The starting design was a 65-residue minibinder, two helices joined by a short loop, lying against a helical face of an ECF-subfamily RNA polymerase sigma-70 factor from Bacteroidota. Its pose was computed, as was every gain or loss in binding described here, and nothing was checked by measurement.

Target sequence: MAEHVNDTFMQQLNQHLGIAHKVCGLYFDDAEEKQDVIQEMLYQLWRSYPGFDGRSKFSTWMYRVCLNTALTYRRKERKHQSQPLSPGHHQIPDEPAGHQEESIKQLHAAIATLSPLNKAVVLLYLEDLRYEEIAQVTGLTKSNVSVRLVRIKKELEKMLKKQENPYSHANPR

Starting design: MTEEEKEKKIKKFFKAMRKMEKRFLKKLEKRKEKGEIDEEDVKILLEAYYRFFLDSFYRVLKKLR

The two are predicted to dock like this:
Amino acid sequence: MAEHVNDTFMQQLNQHLGIAHKVCGLYFDDAEEKQDVIQEMLYQLWRSYPGFDGRSKFSTWMYRVCLNTALTYRRKERKHQSQPLSPGHHQIPDEPAGHQEESIKQLHAAIATLSPLNKAVVLLYLEDLRYEEIAQVTGLTKSNVSVRLVRIKKELEKMLKKQENPYSHANPR
Amino acid sequence: MTEEEKEKKIKKFFKAMRKMEKRFLKKLEKRKEKGEIDEEDVKILLEAYYRFFLDSFYRVLKKLR
Repeated sequence: MAEHVNDTFMQQLNQHLGIAHKVCGLYFDDAEEKQDVIQEMLYQLWRSYPGFDGRSKFSTWMYRVCLNTALTYRRKERKHQSQPLSPGHHQIPDEPAGHQEESIKQLHAAIATLSPLNKAVVLLYLEDLRYEEIAQVTGLTKSNVSVRLVRIKKELEKMLKKQENPYSHANPR
Repeated sequence: MTEEEKEKKIKKFFKAMRKMEKRFLKKLEKRKEKGEIDEEDVKILLEAYYRFFLDSFYRVLKKLR
């Protein structure tokens, strides 16, 4: 019987439920689809928990399982849909209008334009995972993580500058 | 936000939750019929989903404050 595994799994899961929320919010907008993905995440977490050896933190392992589940689900759904994919539409949490809230909204919109893998790299970076941990979760090398983050920062900066005008050049216009 | 708007959001959340709980149970019963999981696994996964939904509900409540 798996009584000790049950209790330990539930304790760790309860401490890290935010991971599932963050991963789902990164890739999916539809509320019912998010719940379908959550259900699949829980299934995969429980099914693969006996193989968790504790060499990494539970949270790092959970990020790996949840990200793999979300990306696999997303690929399967794109395969069954003939419609053009328009990623980047998140059912956004209520962000009231304002200076800084509008800038945060613009940042989230810019992140939404990244490739699925680069979205994962950015998420994990913002969650303060070390580059080694990001590499473990994504299957990338540590140096590839570093290169991607440099490029992502440049792409995000470029996107945010295009939407901002107050200090831009006045020259050719 | 008005108290009425908050109450409507909460009711909509519970309605969606009940629908998704039924959907999860159907999926789990199919996996059990295929021999992929047993009855104990179903109980564990249902509890995990209940805990996730309670956490999701708490997060909704925090946003309404």

On the binder's first helix, K19, R23, K27 and R31 formed salt bridges along the target's acidic E32, D36 and E40. The second helix laid L45, A48, Y49 and F52 against a mostly nonpolar patch including target M10, L17, I38, L42 and W46. Each design was built on the running best, and its edits were carried forward only if it improved on it.

For the A48G design, predicted affinity fell sharply relative to the starting design. The alanine, in the second helix, had rested against target M10 and L42, and with glycine no reliable pose emerged. Glycine removes the methyl group and makes a helix more flexible, and either effect could have been responsible.

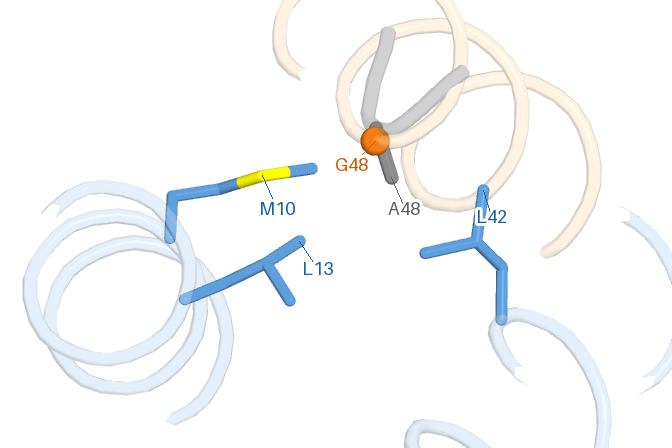
A48G laid onto the earlier pose near target M10, L13 and L42, with the old side chain gray, the new one orange and target residues blue. Only one of the repeated predictions is pictured each time, with dashes for its possible hydrogen bonds; the text goes by what most predictions agree on, which may be fewer bonds.

With V42I, the binder's modelled hold on the target became tighter, making this the running best. Neither side chain at this second-helix position touched the target consistently, though the binder's loop residue I37 gained contact with target R47. Isoleucine suits helices better than valine does, so the benefit may have been indirect.

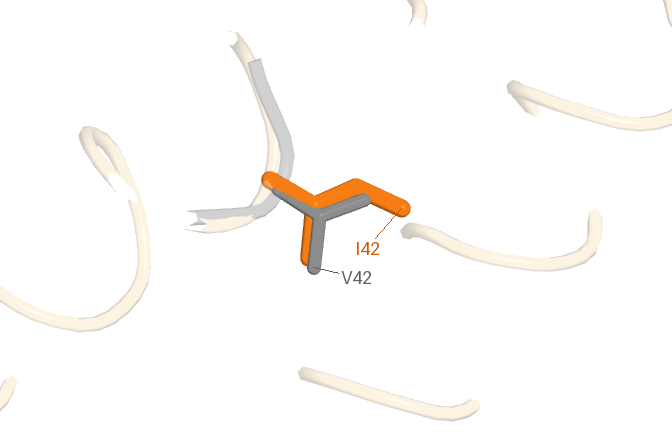
V42I, with no target residue close enough to draw.

The R59F design was predicted to be a worse binder than the running best. Late in the second helix, arginine had leaned on target H21, whereas phenylalanine met target P93 instead. The binder's loop also lost touch with target R47. A long polar side chain probably suited H21 better than a rigid ring did.

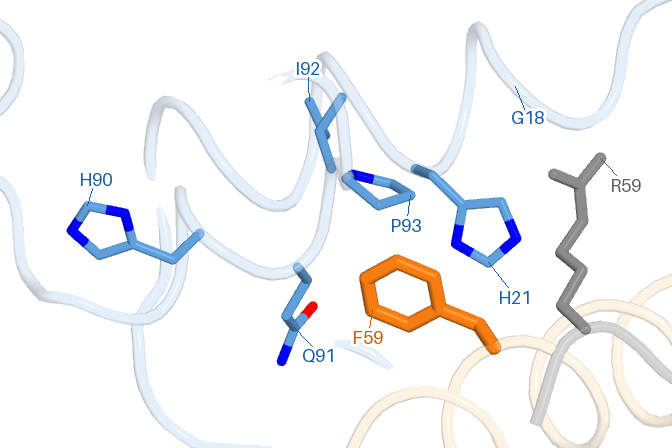
R59F with target G18, H21 and H90 through P93.

Given R31Q, Y49F and F52Y together, affinity was expected to decrease steeply. No dependable pose was found. The edits removed the charge that paired binder R31 with target E40 and the hydroxyl that bonded binder Y49 to target Q35. They also added a hydroxyl to the ring that had sat against target L17, A20 and I38. Their separate effects could not be told apart.

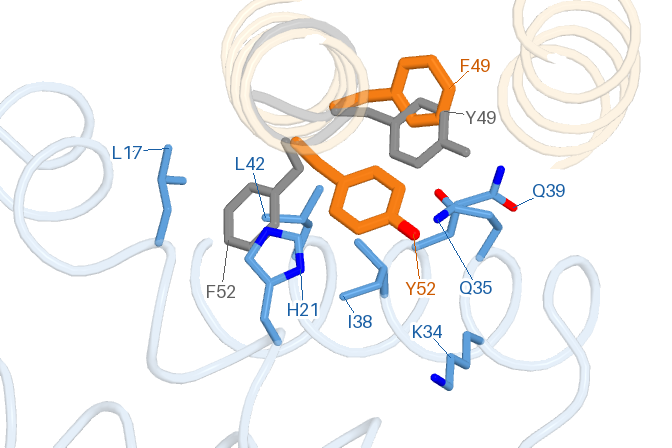
F52Y and Y49F laid onto the earlier pose, near target L17, H21, Q35, I38, Q39 and L42.

In the design with M17H, R18E and M20Y, predicted recognition of the target improved, and it became the running best. Of these first-helix positions, only 20 touched the target steadily. Tyrosine kept methionine's contact with target Q35 and the backbone hydrogen bond to Q39, and also reached E32. A broad ring with a polar tip plausibly suited that polar surface, but the edit was never tested alone. The gain came despite lost contacts between the loop and target R47, and between binder F53 and target Q35.

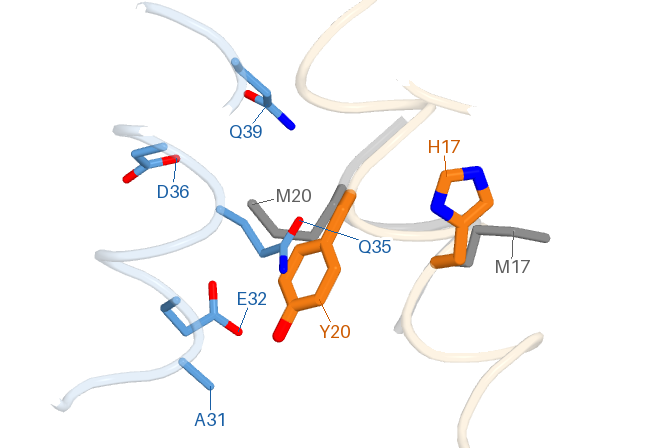
M20Y and M17H with target E32, Q35, D36 and Q39.

For K11E, E47Q, F52Y and K63G combined, computed affinity rose, and all four were carried forward. Binder positions 11 and 63 had no steady target contact, and Q47 touched target M10 as the glutamate had. Y52 stayed against target H21 and I38 but left L17 and A20, while the loop regained target R47. These contacts did not single out a cause, but they showed that tyrosine could fit at 52, so it was unlikely to explain the earlier lost pose by itself.

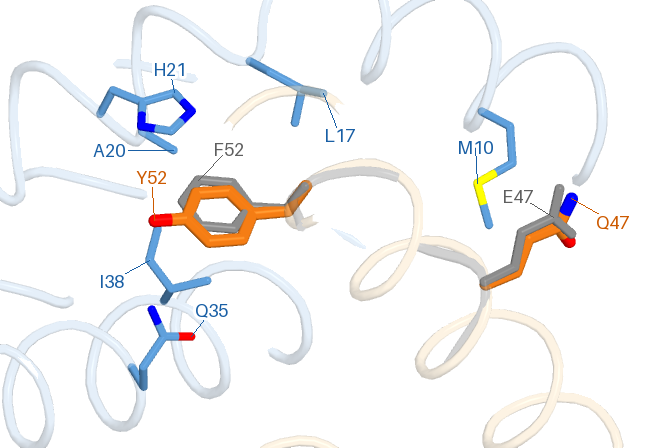
F52Y and E47Q with target M10, L17, A20, H21 and I38.

L45F left the predicted hold on the target much looser. Leucine had nestled among target L42, Y43 and W46, and phenylalanine touched those and R47 too. However, binder D41 stopped resting against target W46, and binder Y20 lost a hydrogen bond to target E32. The larger ring probably nudged the binder out of its close fit.

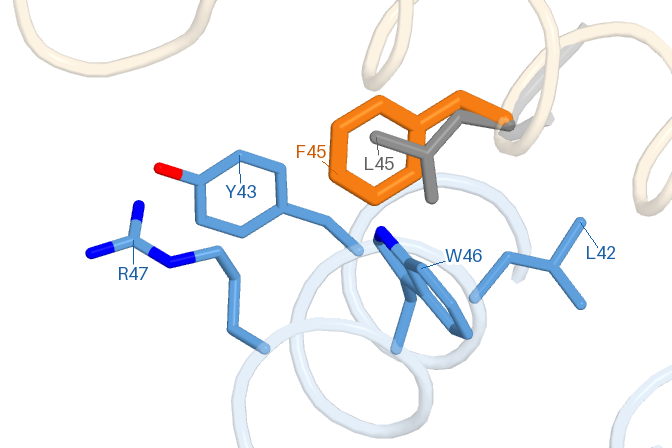
L45F with target L42, Y43, W46 and R47.

The design carrying F24I, R31W, I44Q and A48I was modelled as a far worse binder than the running best. It had no trustworthy pose. The first helix gave up its ring against target Q39 and its salt bridge to target E40. The second put a polar group where isoleucine had met target N6 and W46, and a branched side chain where alanine had met M10 and L42. Crowding at 48 was one plausible cause among several.

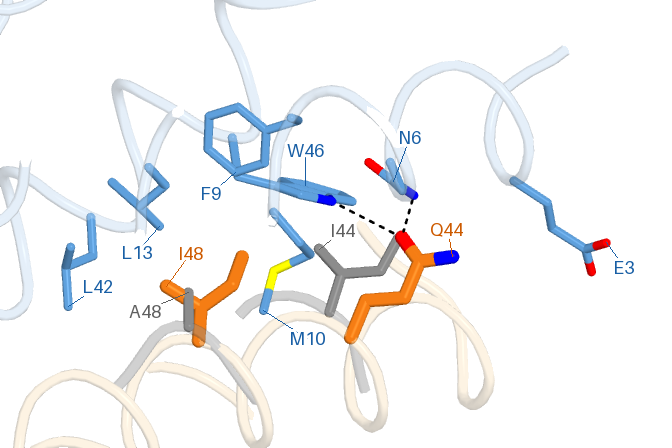
A48I and I44Q with target N6, F9, M10, L13, L42 and W46.

With I37Y, affinity was expected to decrease greatly. The loop isoleucine had lain against target Y43 and R47, which tyrosine only grazed. Contacts shifted further away too: binder I44 picked up target F9, while binder Y49 lost target I38. A compact aliphatic side chain apparently seated this corner better.

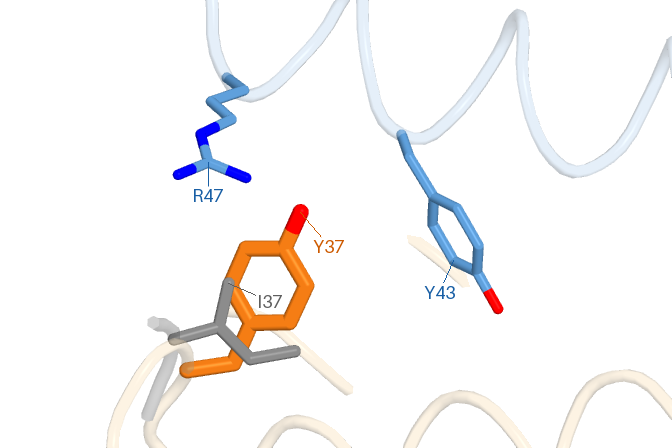
I37Y with target Y43 and R47.

In the F24Y, L28I, Q47N and D55Q design, predicted recognition was much poorer. Binder Y24, N47 and Q55 kept their predecessors' partners, namely target Q39, M10, and L17 with H21, respectively. Position 28 lost only a glancing touch on target Y43. The clearer losses were elsewhere, as binder I37 left target Y43 and R47 and binder L45 left target L42. The local contacts did little to explain the size of the drop.

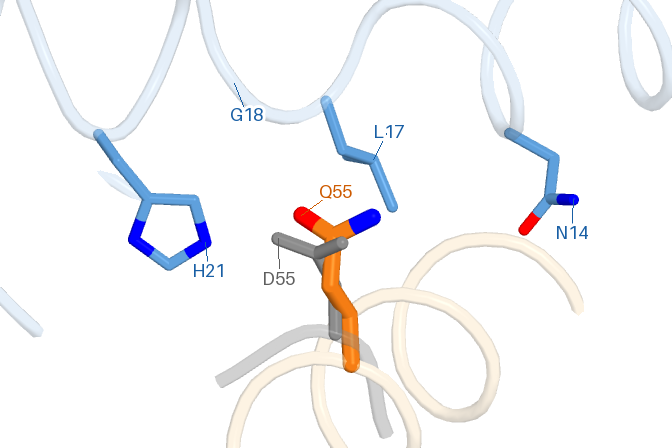
D55Q with target N14, L17, G18 and H21.

For K19H, E40S and Y52T, modelled affinity fell. Histidine lost the lysine's salt bridge to target E32, and serine lost the hydrogen bond from the binder's own E40 to target N6. Threonine at 52 touched target I38 and L42 but no longer H21. Each replacement had less reach, which may explain the missing partners.

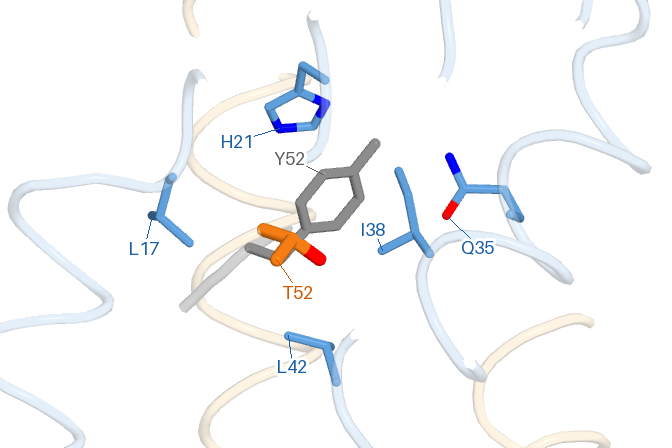
Y52T with target L17, H21, Q35, I38 and L42.

R31V, E40V and Y49W together made the computed hold far looser. Binder V31 still touched target Y43 but could not pair with target E40, and binder V40 only brushed target N6. Tryptophan at 49 kept a hydrogen bond to target Q35, yet lost the tyrosine's bond to Q39 and its contact with I38. The added nonpolar surface seemingly did not repay the lost polar pairings.

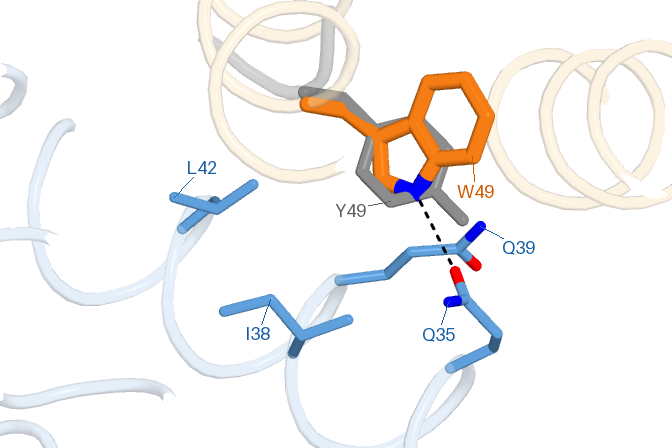
Y49W with target Q35, I38, Q39 and L42.

The F24W, S56A and R59K design was predicted to bind worse than the running best. Tryptophan still lay on target Q39, though neighboring binder K27 lost its hydrogen bond to that residue. Position 56 remained marginal. Lysine at 59 kept the charge but scarcely reached target H21, suggesting that arginine's flat, hydrogen-bonding head offered something charge alone did not.

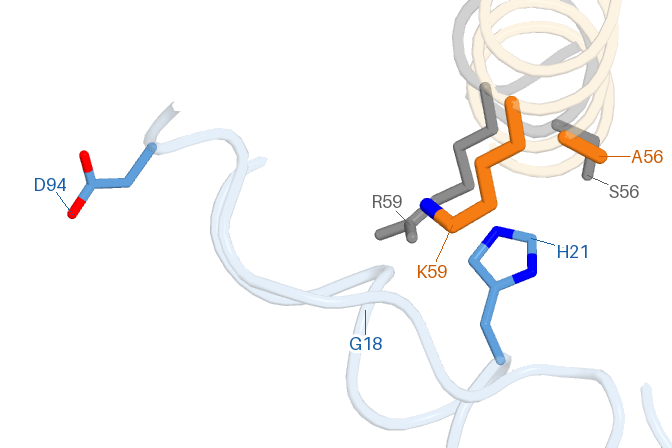
R59K and S56A with target G18, H21 and D94.

Given Y20F, F24V and R59S, a large decrease in affinity was expected. Without its hydroxyl, binder position 20 kept target Q35 but lost E32, and its backbone bond to Q39 also went. Valine at 24 still touched target Q39, while serine at 59 fell short of H21. Binder K27 and Y49 lost hydrogen bonds as well, so the polar network probably weakened on both helices.

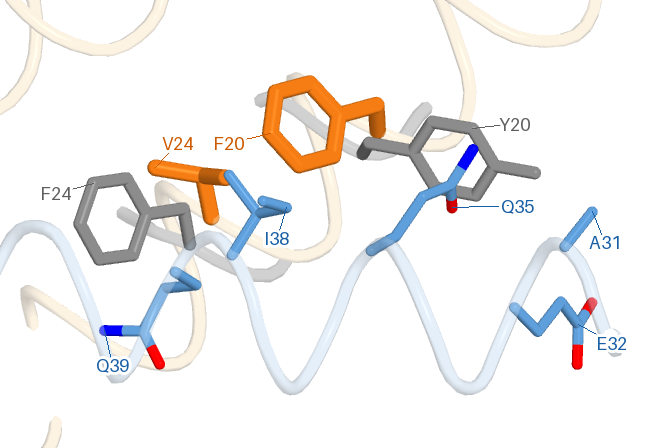
Y20F and F24V with target E32, Q35, I38 and Q39.

In the E36I, D41N and D55G design, modelled recognition was far poorer. The loop lost its backbone hydrogen bond to target R47, and binder I37 came away from the target. Asparagine at 41 touched target W46 without the aspartate's hydrogen bond, and glycine at 55 gave up target L17 and H21. Both ends of the second helix appeared less well anchored.

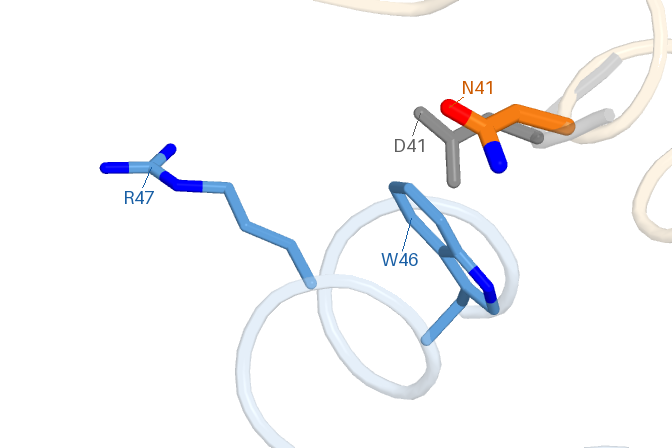
D41N with target W46 and R47.

For D41S alone, predicted affinity fell. Serine, early in the second helix, still touched and hydrogen-bonded to target W46, but binder E36 and I37 lost target R47. A hydrogen bond alone was apparently not enough, and aspartate's charge or shape may have helped position the loop near that arginine.

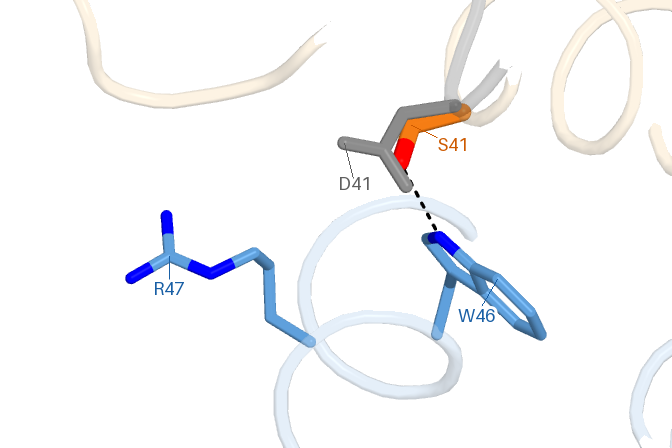
D41S with target W46 and R47.

I37M, I44Q and Q47H together loosened the computed hold. Methionine moved from target Y43 and R47 to W46, and binder D41 lost its hydrogen bond there. Glutamine at 44 only skimmed target N6, M10 and W46, and histidine at 47 hardly met M10. Snug contacts had become glancing ones, which plausibly explained the decline.

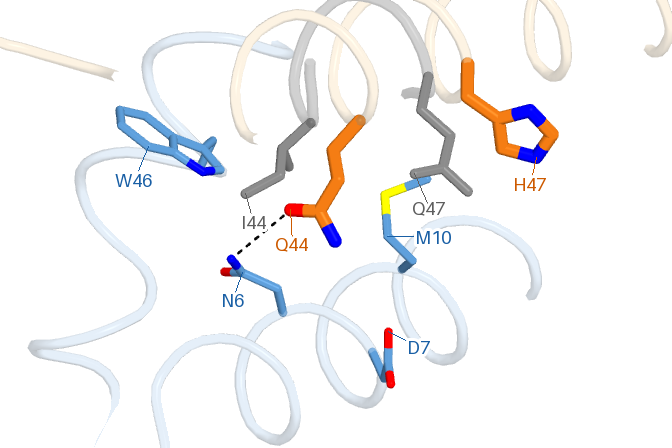
I44Q and Q47H with target N6, D7, M10 and W46.

The best design overall combined K11E, M17H, R18E, M20Y, V42I, E47Q, F52Y and K63G. It was predicted to bind far better than the start, with a confidently modelled interface.

Final design: MTEEEKEKKIEKFFKAHEKYEKRFLKKLEKRKEKGEIDEEDIKILLQAYYRYFLDSFYRVLKGLR

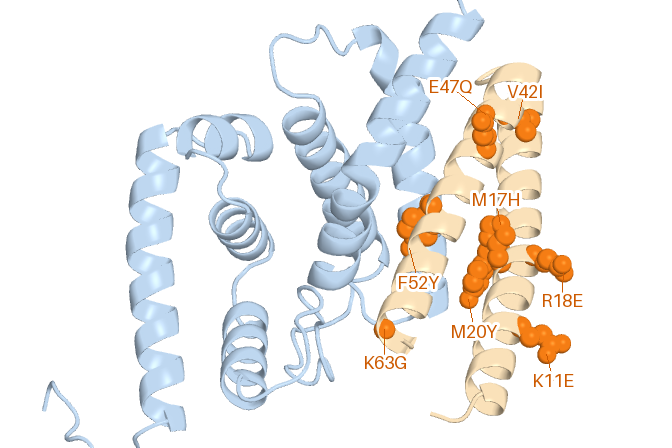
The final complex, with the target pale blue, the binder pale orange and side chains that differ from the start as orange spheres.

For this target, the predictions favored a closely fitted nonpolar center: binder A48 against target M10 and L42, L45 among target L42, Y43 and W46, and I37 against target Y43 and R47. Single edits supported those choices, arguing against glycine at 48 and aromatic rings at 45 or 37. They also favored aspartate over serine at binder 41, beside target W46, and arginine over phenylalanine at 59, beside target H21. Isoleucine at binder 42 helped from outside the interface.

The remaining preferences were less certain, resting on modelled contacts and grouped edits. They favored basic residues at binder 19, 23, 27 and 31 facing target E32, D36 and E40, and tyrosines at 20 and 49 for the polar stretch of target E32, Q35 and Q39. The favored design also had F24 on target Q39, I44 on target W46, an aromatic ring at 52 over target H21 and I38, and D55 bonded to target H21. Overall, the predictions argued against enlarging side chains that already fitted, or trimming away the polar groups around them.